# Fitting a nanobody to a NifU C-terminal domain

How does a binder cover a surface where greasy helical side chains lie beside an acidic aspartate and the exposed backbone of glycine-rich loops? Burying nonpolar surface is favorable, but polar groups stripped of water need new partners. This site belongs to a bacterial NIF system FeS cluster assembly NifU C-terminal domain-containing protein.

Target sequence: MELNQKVKKIIDGVRPAVQADGGDVELVDVNAQTGVVTVRLHGACVGCALADITVHAGLEQRLRKSIPEITAVKVTA

Starting nanobody: EVQLQESGGGLVQAGGSLRLSCAASGSSLIGSLVGWYRQAPGKQREVVAVILFGIFTYYVDSVKGRFTISRDNAKNTVYLQMNSLKPEDTAVYYCNVRPRSNPSDEEWGKGTLVTVSS

Backbone model:
Amino acid sequence: MELNQKVKKIIDGVRPAVQADGGDVELVDVNAQTGVVTVRLHGACVGCALADITVHAGLEQRLRKSIPEITAVKVTA
Amino acid sequence: EVQLQESGGGLVQAGGSLRLSCAASGSSLIGSLVGWYRQAPGKQREVVAVILFGIFTYYVDSVKGRFTISRDNAKNTVYLQMNSLKPEDTAVYYCNVRPRSNPSDEEWGKGTLVTVSS
């Protein structure tokens, strides 16, 4: 399974719970060379660095547990 | 307007446990960034733990592995389970809510004192 498909599966796995809480997480990019995953956060407090940090921590933990090639998660605007 | 009421503070010996509760009224916690902060005497208030979307959590390094934040939607309540308490955890603990639509509408509880004796 390609790296992008593995990442997408995990992101899609968390989306129902996030959507039930009025938000969403969008997969923007997976860089196979660096292992960096970029996501966009919807429905969280605007301009709130702590929300970004919280999503980053939660997603990074989930991704790295299943996909050792992942090195970092970025939250983009 | 959401109103927050903390409870569960008290005096406990080092190594002990406490569970803090933050009951919200007036508005649902769903969709909000909800968390616990603490302020020790003479220090600035610092984040302890936050929860977002009910599933994403963040903890300050000094409490990782010892504290657990959780949310009960049916009770509109957020909890902080504090285990393996240390004297340096002594502080007034505050509950905070930041709504997704306007973070400047954030609300604070009145605080609950936690004292950890050696």
């Amino acid at each position: 399974m390609e790296l992008n498909q593995k990442v997408k599966k995990i992101i899609d796995g968390v989306r129902p719970a996030v959507q039930a809480d009025g938000g969403d997480v969008e997969l923007v990019d997976v860089n196979a060379q660096t292992g960096v995953v970029t996501v966009r956060l919807h429905g969280a407090c605007v301009g709130c660095a702590l929300a970004d940090i919280t999503v980053h921590a939660g997603l990074e933990q989930r991704l790295r547990k299943s996909i050792p090639e992942i090195t970092a998660v970025k939250v983009t605007a | 307007e959401v109103q927050l009421q903390e409870s569960g503070g008290g005096l406990v010996q080092a190594g002990g446990s406490l569970r803090l509760s933050c009951a919200a009224s007036g508005s649902s916690l769903i969709g909000s960034l909800v968390g616990w902060y603490r302020q020790a005497p003479g220090k600035q208030r610092e984040v302890v733990a936050v929860i977002l979307f009910g599933i994403f959590t963040y903890y300050v390094d000094s409490v990782k592995g010892r504290f657990t934040i959780s949310r009960d939607n049916a009770k509109n309540t957020v909890y902080l389970q504090m285990n393996s308490l240390k004297p340096e955890d002594t502080a007034v603990y505050y509950c905070n809510v930041r709504p997704r639509s306007n973070p400047s509408d954030e609300e604070w509880g009145k605080g609950t004192l936690v004292t950890v004796s050696s």

Every structure here is modeled, and every binding outcome is a prediction, not a measurement. Numbering is sequential along each chain, and residues are the binder's unless marked as the target's. Each trial is compared with the parent sequence, the best design so far.

## Trial 1: G54->N

Q: G54, in CDR2, grazes target D21. Does G54->N weaken predicted binding?

A: Yes. Asparagine also only grazes it. N73 gains a hydrogen bond to target D21 while R100 loses one to that residue's backbone, possibly a poor trade.

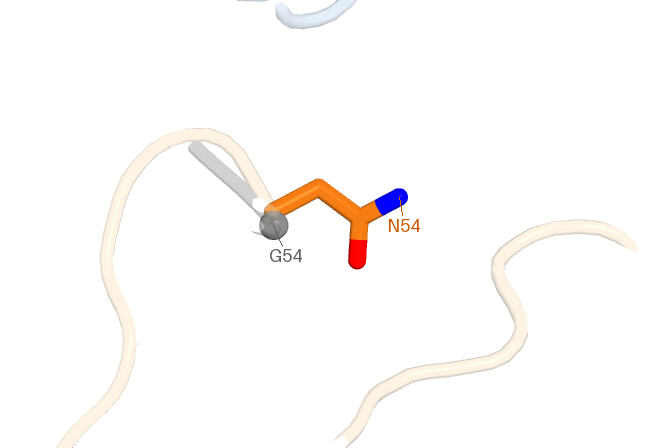
G54->N, with no target residue near enough to draw; close-ups show old side chains gray, new ones orange and target residues blue. Each close-up shows one of several predicted models, with close polar atoms joined by dashes; a bond that most other predictions lack is treated as absent in the text.

## Trial 2: G54->A

Q: How does G54->A, at the same marginal contact, alter recognition?

A: Predicted recognition worsens sharply. Alanine adds no contact, and G31 and R100 lose hydrogen bonds to target D21, suggesting that the loops sit differently.

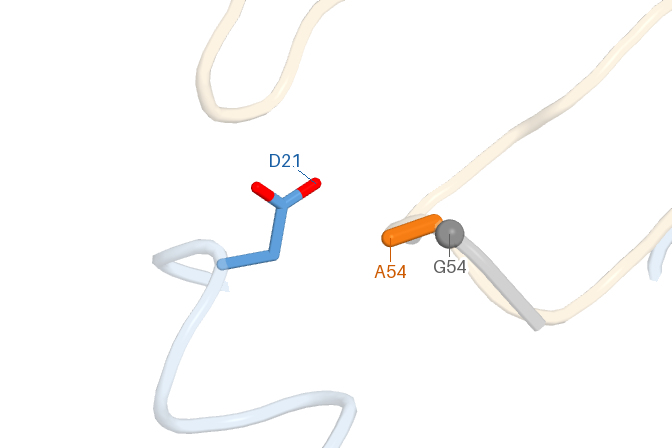
G54->A beside target D21.

## Trial 3: G54->N + R100->F

Q: G54 skims target D21, while R100, in CDR3, hydrogen-bonds to its backbone and touches target G22, G43 and A44. Does G54->N + R100->F bind better or worse?

A: Worse, by prediction. F100 meets target A44 and C45, but the hydrogen bond disappears and F53 and P103 lose contacts. G54->N hurts alone, so phenylalanine's share is unclear.

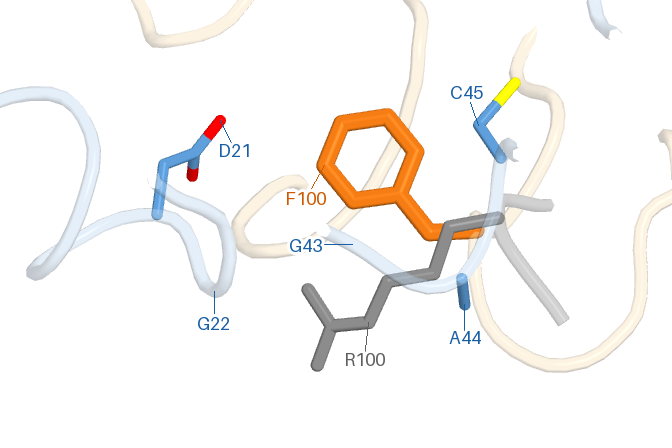
R100->F with target D21, G22, A44 and C45.

## Trial 4: F56->S + Y58->Q

Q: In CDR2, F56 contacts target V18, V25, T54, V55, G58 and L59, and Y58 covers target L50, I53 and T54. Does F56->S + Y58->Q enhance binding?

A: No, predicted binding falls steeply. The binder cannot be placed reliably. Replacing both rings with polar groups probably sacrifices hydrophobic burial.

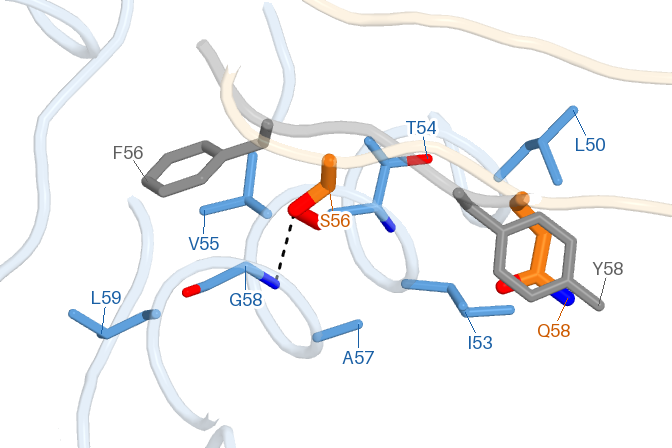
F56->S + Y58->Q with target L50, T54, V55 and L59.

## Trial 5: F53->N

Q: F53, in CDR2, nestles among target V18, D21, G23, L41, G43 and A44. Is the effect of F53->N on affinity positive, negative or null?

A: Strongly negative in the model. Asparagine keeps only target V18 and D21. Its backbone hydrogen bond to the aspartate apparently cannot replace the ring's reach.

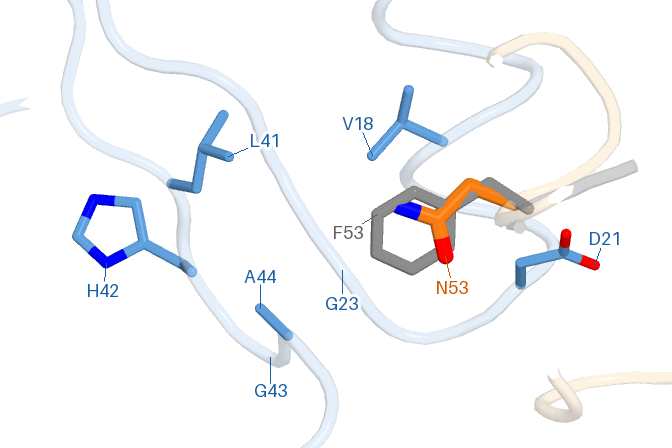
F53->N with target V18, D21, L41 and A44.

## Trial 6: L52->Y + G54->N

Q: L52, in CDR2, touches target A51, and G54 brushes target D21. Does L52->Y + G54->N make a weaker binder?

A: No, a stronger one is predicted, and it becomes the parent sequence. Y52 hydrogen-bonds to the target's C45 backbone and contacts its A51, T54 and V55. N54 hydrogen-bonds to the target's A17 backbone. Since G54->N alone hurts, tyrosine likely supplies the gain or enables asparagine to help.

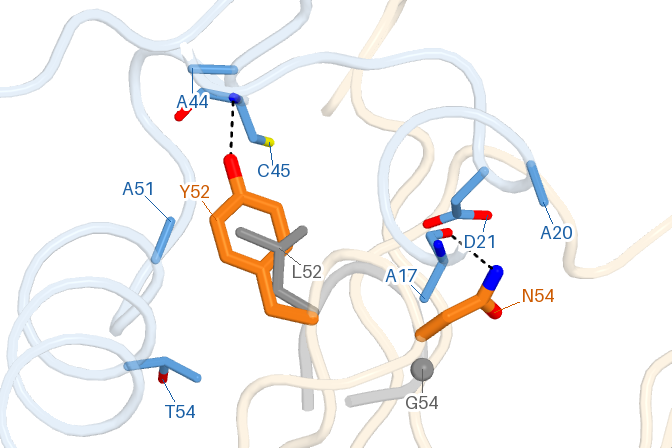
L52->Y + G54->N with target A17, D21, C45 and A51.

## Trial 7: N54->D

Q: N54 bonds to the target's A17 backbone and rests against its D21. How does N54->D alter recognition?

A: Predicted recognition becomes far worse. Aspartate's side chain cannot donate that hydrogen bond, and it scarcely reaches target D21, whose like charge probably repels it.

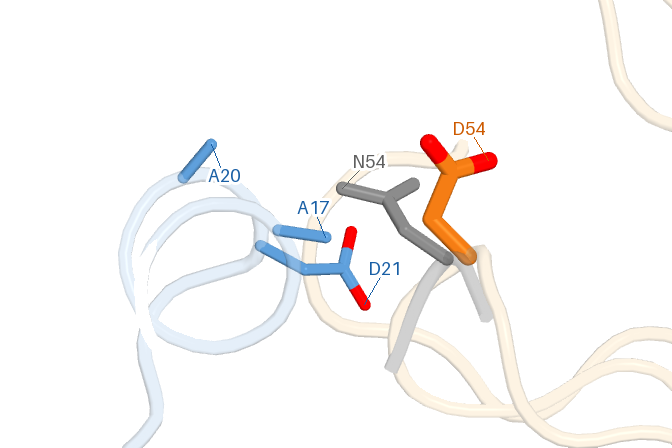
N54->D with target A17, A20 and D21.

## Trial 8: N54->R + F56->V

Q: N54 contacts target A17 and D21, and F56 lies against target V18, T54, V55, G58 and L59. Is N54->R + F56->V expected to bind better or worse?

A: Far worse. No dependable arrangement emerges. Arginine may crowd its position or valine may leave a gap, but the effects cannot be separated.

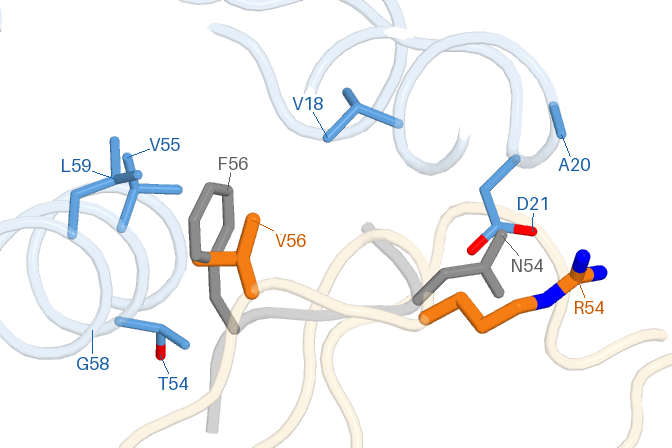
N54->R + F56->V with target V18, D21, V55 and L59.

## Trial 9: P103->L

Q: P103, in CDR3, touches target C45 and C48. Does P103->L enhance binding?

A: No, it reduces predicted binding. Leucine touches the same cysteines, and mixed changes elsewhere give no clear explanation. Proline's rigidity may steady the loop.

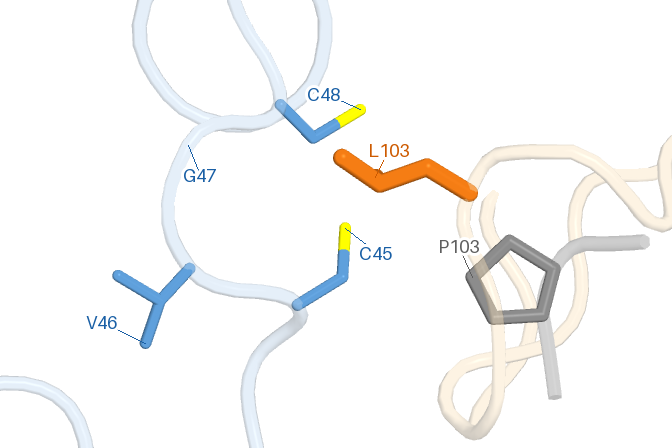
P103->L with target C45, V46, G47 and C48.

## Trial 10: Y52->N + N54->G

Q: Y52 and N54 hydrogen-bond to the target backbone at C45 and A17, respectively. Is the effect of Y52->N + N54->G on predicted affinity positive, negative or null?

A: Roughly null, so the parent sequence stays. Those bonds go, but N52 hydrogen-bonds to target T54 and the backbone of target A51. This may compensate, suggesting that position 52 can use different polar partners.

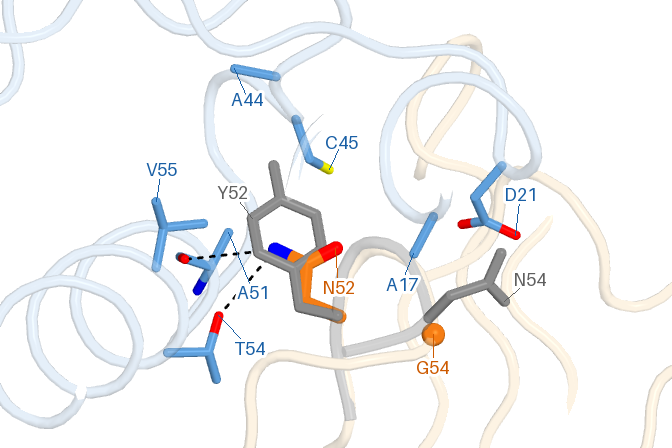
Y52->N + N54->G with target A17, C45, A51 and T54.

## Trial 11: I30->Y + F53->W

Q: I30, in CDR1, touches target D21, and F53 meets target V18, G23 and G43. Does I30->Y + F53->W weaken binding?

A: No, predicted binding strengthens, and both mutations are carried forward. Y30 hydrogen-bonds to the target's G22 backbone, while W53 spans target V18, D21, G23, L41, A44 and V55. The added bond, the broader ring or both may be responsible.

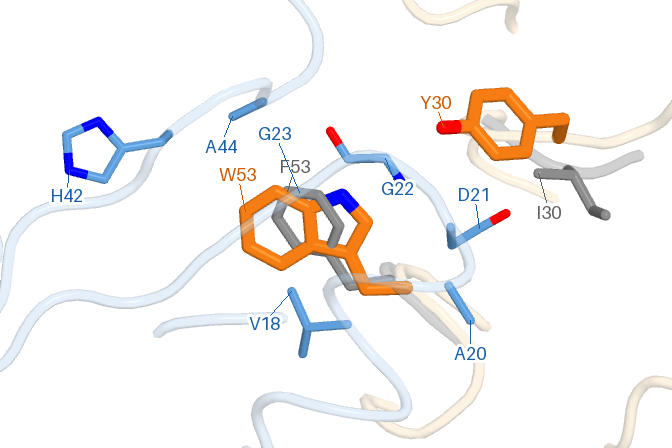
I30->Y + F53->W with target V18, D21, G22 and A44.

## Trial 12: Y30->R + Y52->N

Q: Y30 bonds to the target backbone at G22, and Y52 does so at target C45 while covering target A51 and V55. How does Y30->R + Y52->N alter recognition?

A: Modeled recognition worsens greatly. R30 bonds to the target's A20 backbone, and N52 to target A51 and T54. Lost aromatic packing may outweigh these bonds, although N52 is tolerated in trial 10.

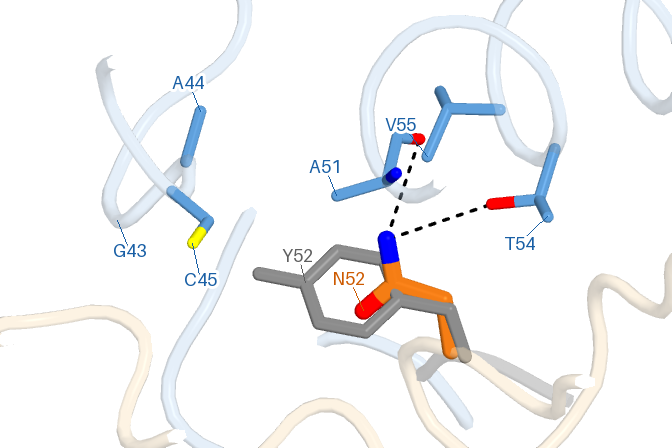
Y52->N with target C45, A51, T54 and V55.

## Trial 13: R100->F

Q: R100 now hydrogen-bonds to the target's G22 backbone. Does the R100->F variant bind better or worse than the parent sequence?

A: Better, by prediction, and the mutation is kept. F100 lies against target D21, A44 and C45 and forms a backbone-to-backbone hydrogen bond with target V46. That bond is absent in trial 3, so the benefit probably depends on the changes at positions 30, 52 or 53.

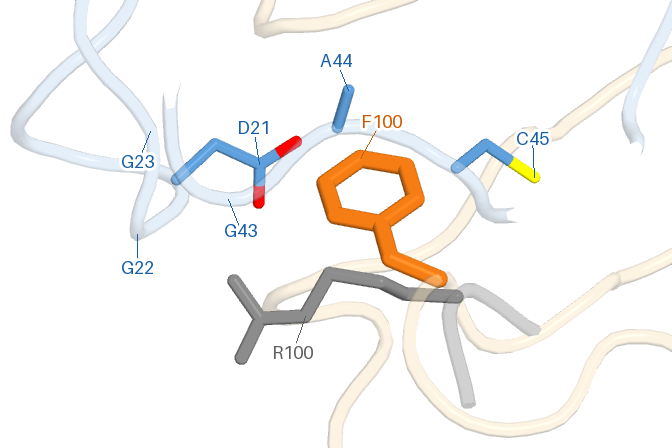
R100->F with target D21, G22, A44 and C45.

## Trial 14: F56->L + F100->G

Q: F56 contacts target V14, T54, V55, G58, L59 and R62, and F100 covers target D21, A44 and C45. Does F56->L + F100->G enhance binding?

A: No, computed binding drops. Leucine retains only target V55, G58 and L59, and glycine hardly makes contact. Either loss of bulk could be responsible.

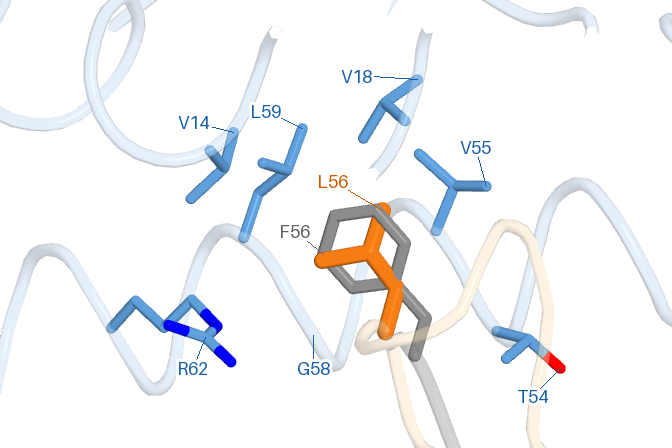
F56->L with target V14, V55, L59 and R62.

## Trial 15: I55->W

Q: I55, in CDR2, touches target V14 and A17, and its backbone hydrogen-bonds to target R62. Is the predicted effect of I55->W on affinity positive, negative or null?

A: Strongly negative. The modeled complex is too uncertain to assign contacts, but tryptophan may be too large to fit against these helices.

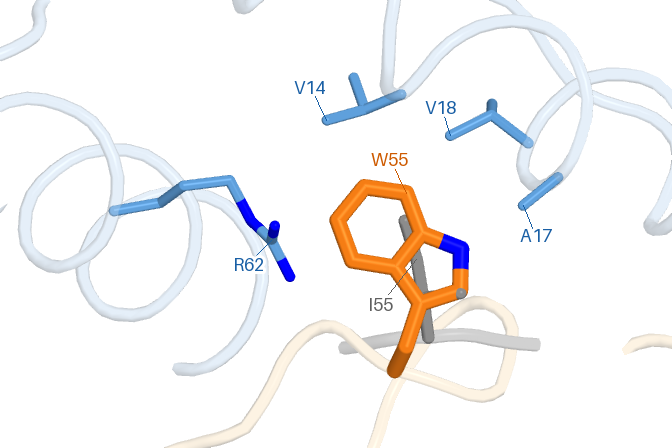
I55->W with target V14, A17, V18 and R62.

## Trial 16: Y52->L + F100->R

Q: Y52 and F100 both contact target C45 and hydrogen-bond to its loop. Does Y52->L + F100->R weaken predicted binding?

A: Yes, greatly. L52 touches only target A51, while R100 bonds to the target's G22 backbone and meets its G43 and A44. Releasing the cysteine loop is a likely cause, and N54 also loses its bond to target A17.

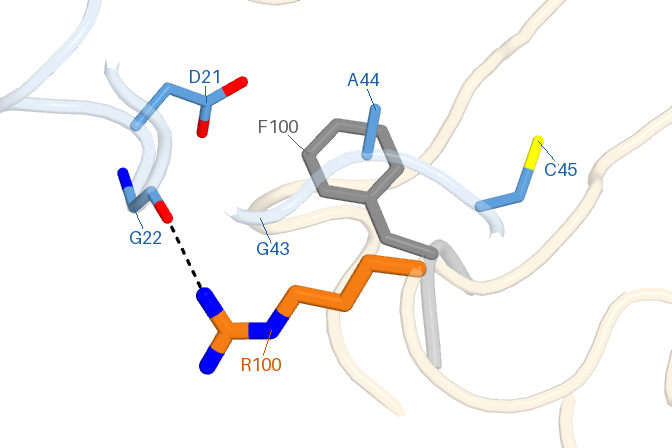
F100->R with target G22, G43, A44 and C45.

## Trial 17: Y58->Q + F100->L

Q: Y58 rests on target L50 and T54, and F100 on target D21, A44 and C45. How does Y58->Q + F100->L alter recognition?

A: Predicted recognition worsens. Q58 keeps only target T54, and L100 merely brushes target G43 and C45, without the bond to target V46. Either missing ring could matter.

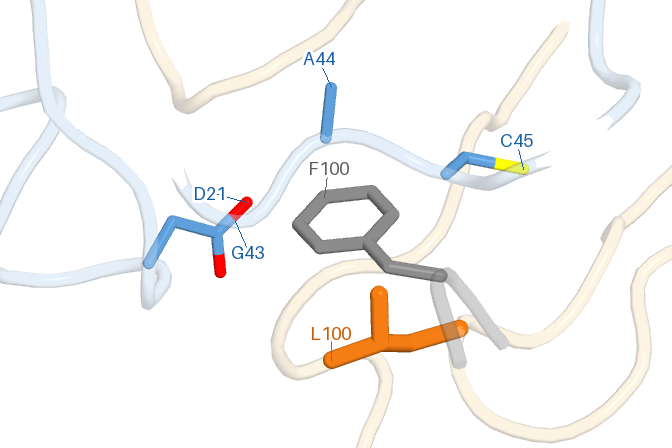
F100->L with target D21, G43, A44 and C45.

## What this target wants

The best design comes from trial 13 and carries I30->Y + L52->Y + F53->W + G54->N + R100->F. Its interface is confidently modeled, and it is predicted to bind far better than the starting nanobody.

Final sequence: EVQLQESGGGLVQAGGSLRLSCAASGSSLYGSLVGWYRQAPGKQREVVAVIYWNIFTYYVDSVKGRFTISRDNAKNTVYLQMNSLKPEDTAVYYCNVRPFSNPSDEEWGKGTLVTVSS

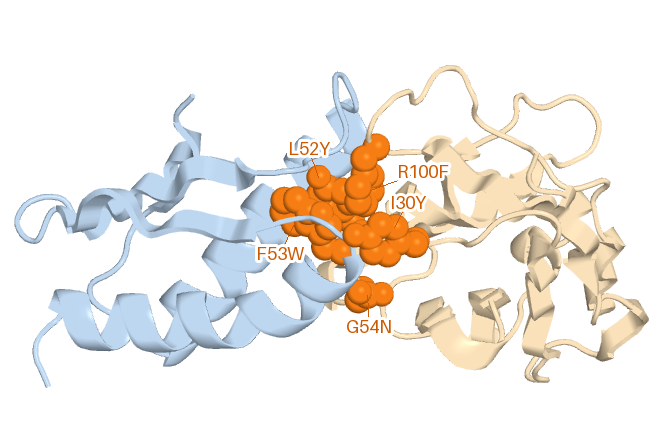
The final complex, with the target pale blue, the binder pale orange and side chains that differ from the start as orange spheres.

The predictions favor an aromatic CDR2: a large ring at 53 reaching target V18, L41 and V55, with F56 and Y58 along the helical surface. They also favor pairing packing with hydrogen bonds to the target backbone, as Y30, Y52, N54 and F100 do at target G22, C45, A17 and V46, respectively. N54 and F100 appear useful only with suitable neighbors. Target D21 keeps polar partners in the G31 backbone and a salt bridge with framework R71, while proline is preferred to leucine at 103.

The predictions argue against trading the interface rings for smaller or polar groups, although asparagine can serve at 52 in one setting. They also disfavor alanine or aspartate at 54 and tryptophan at 55, so added bulk seems to help only where the target has room for it.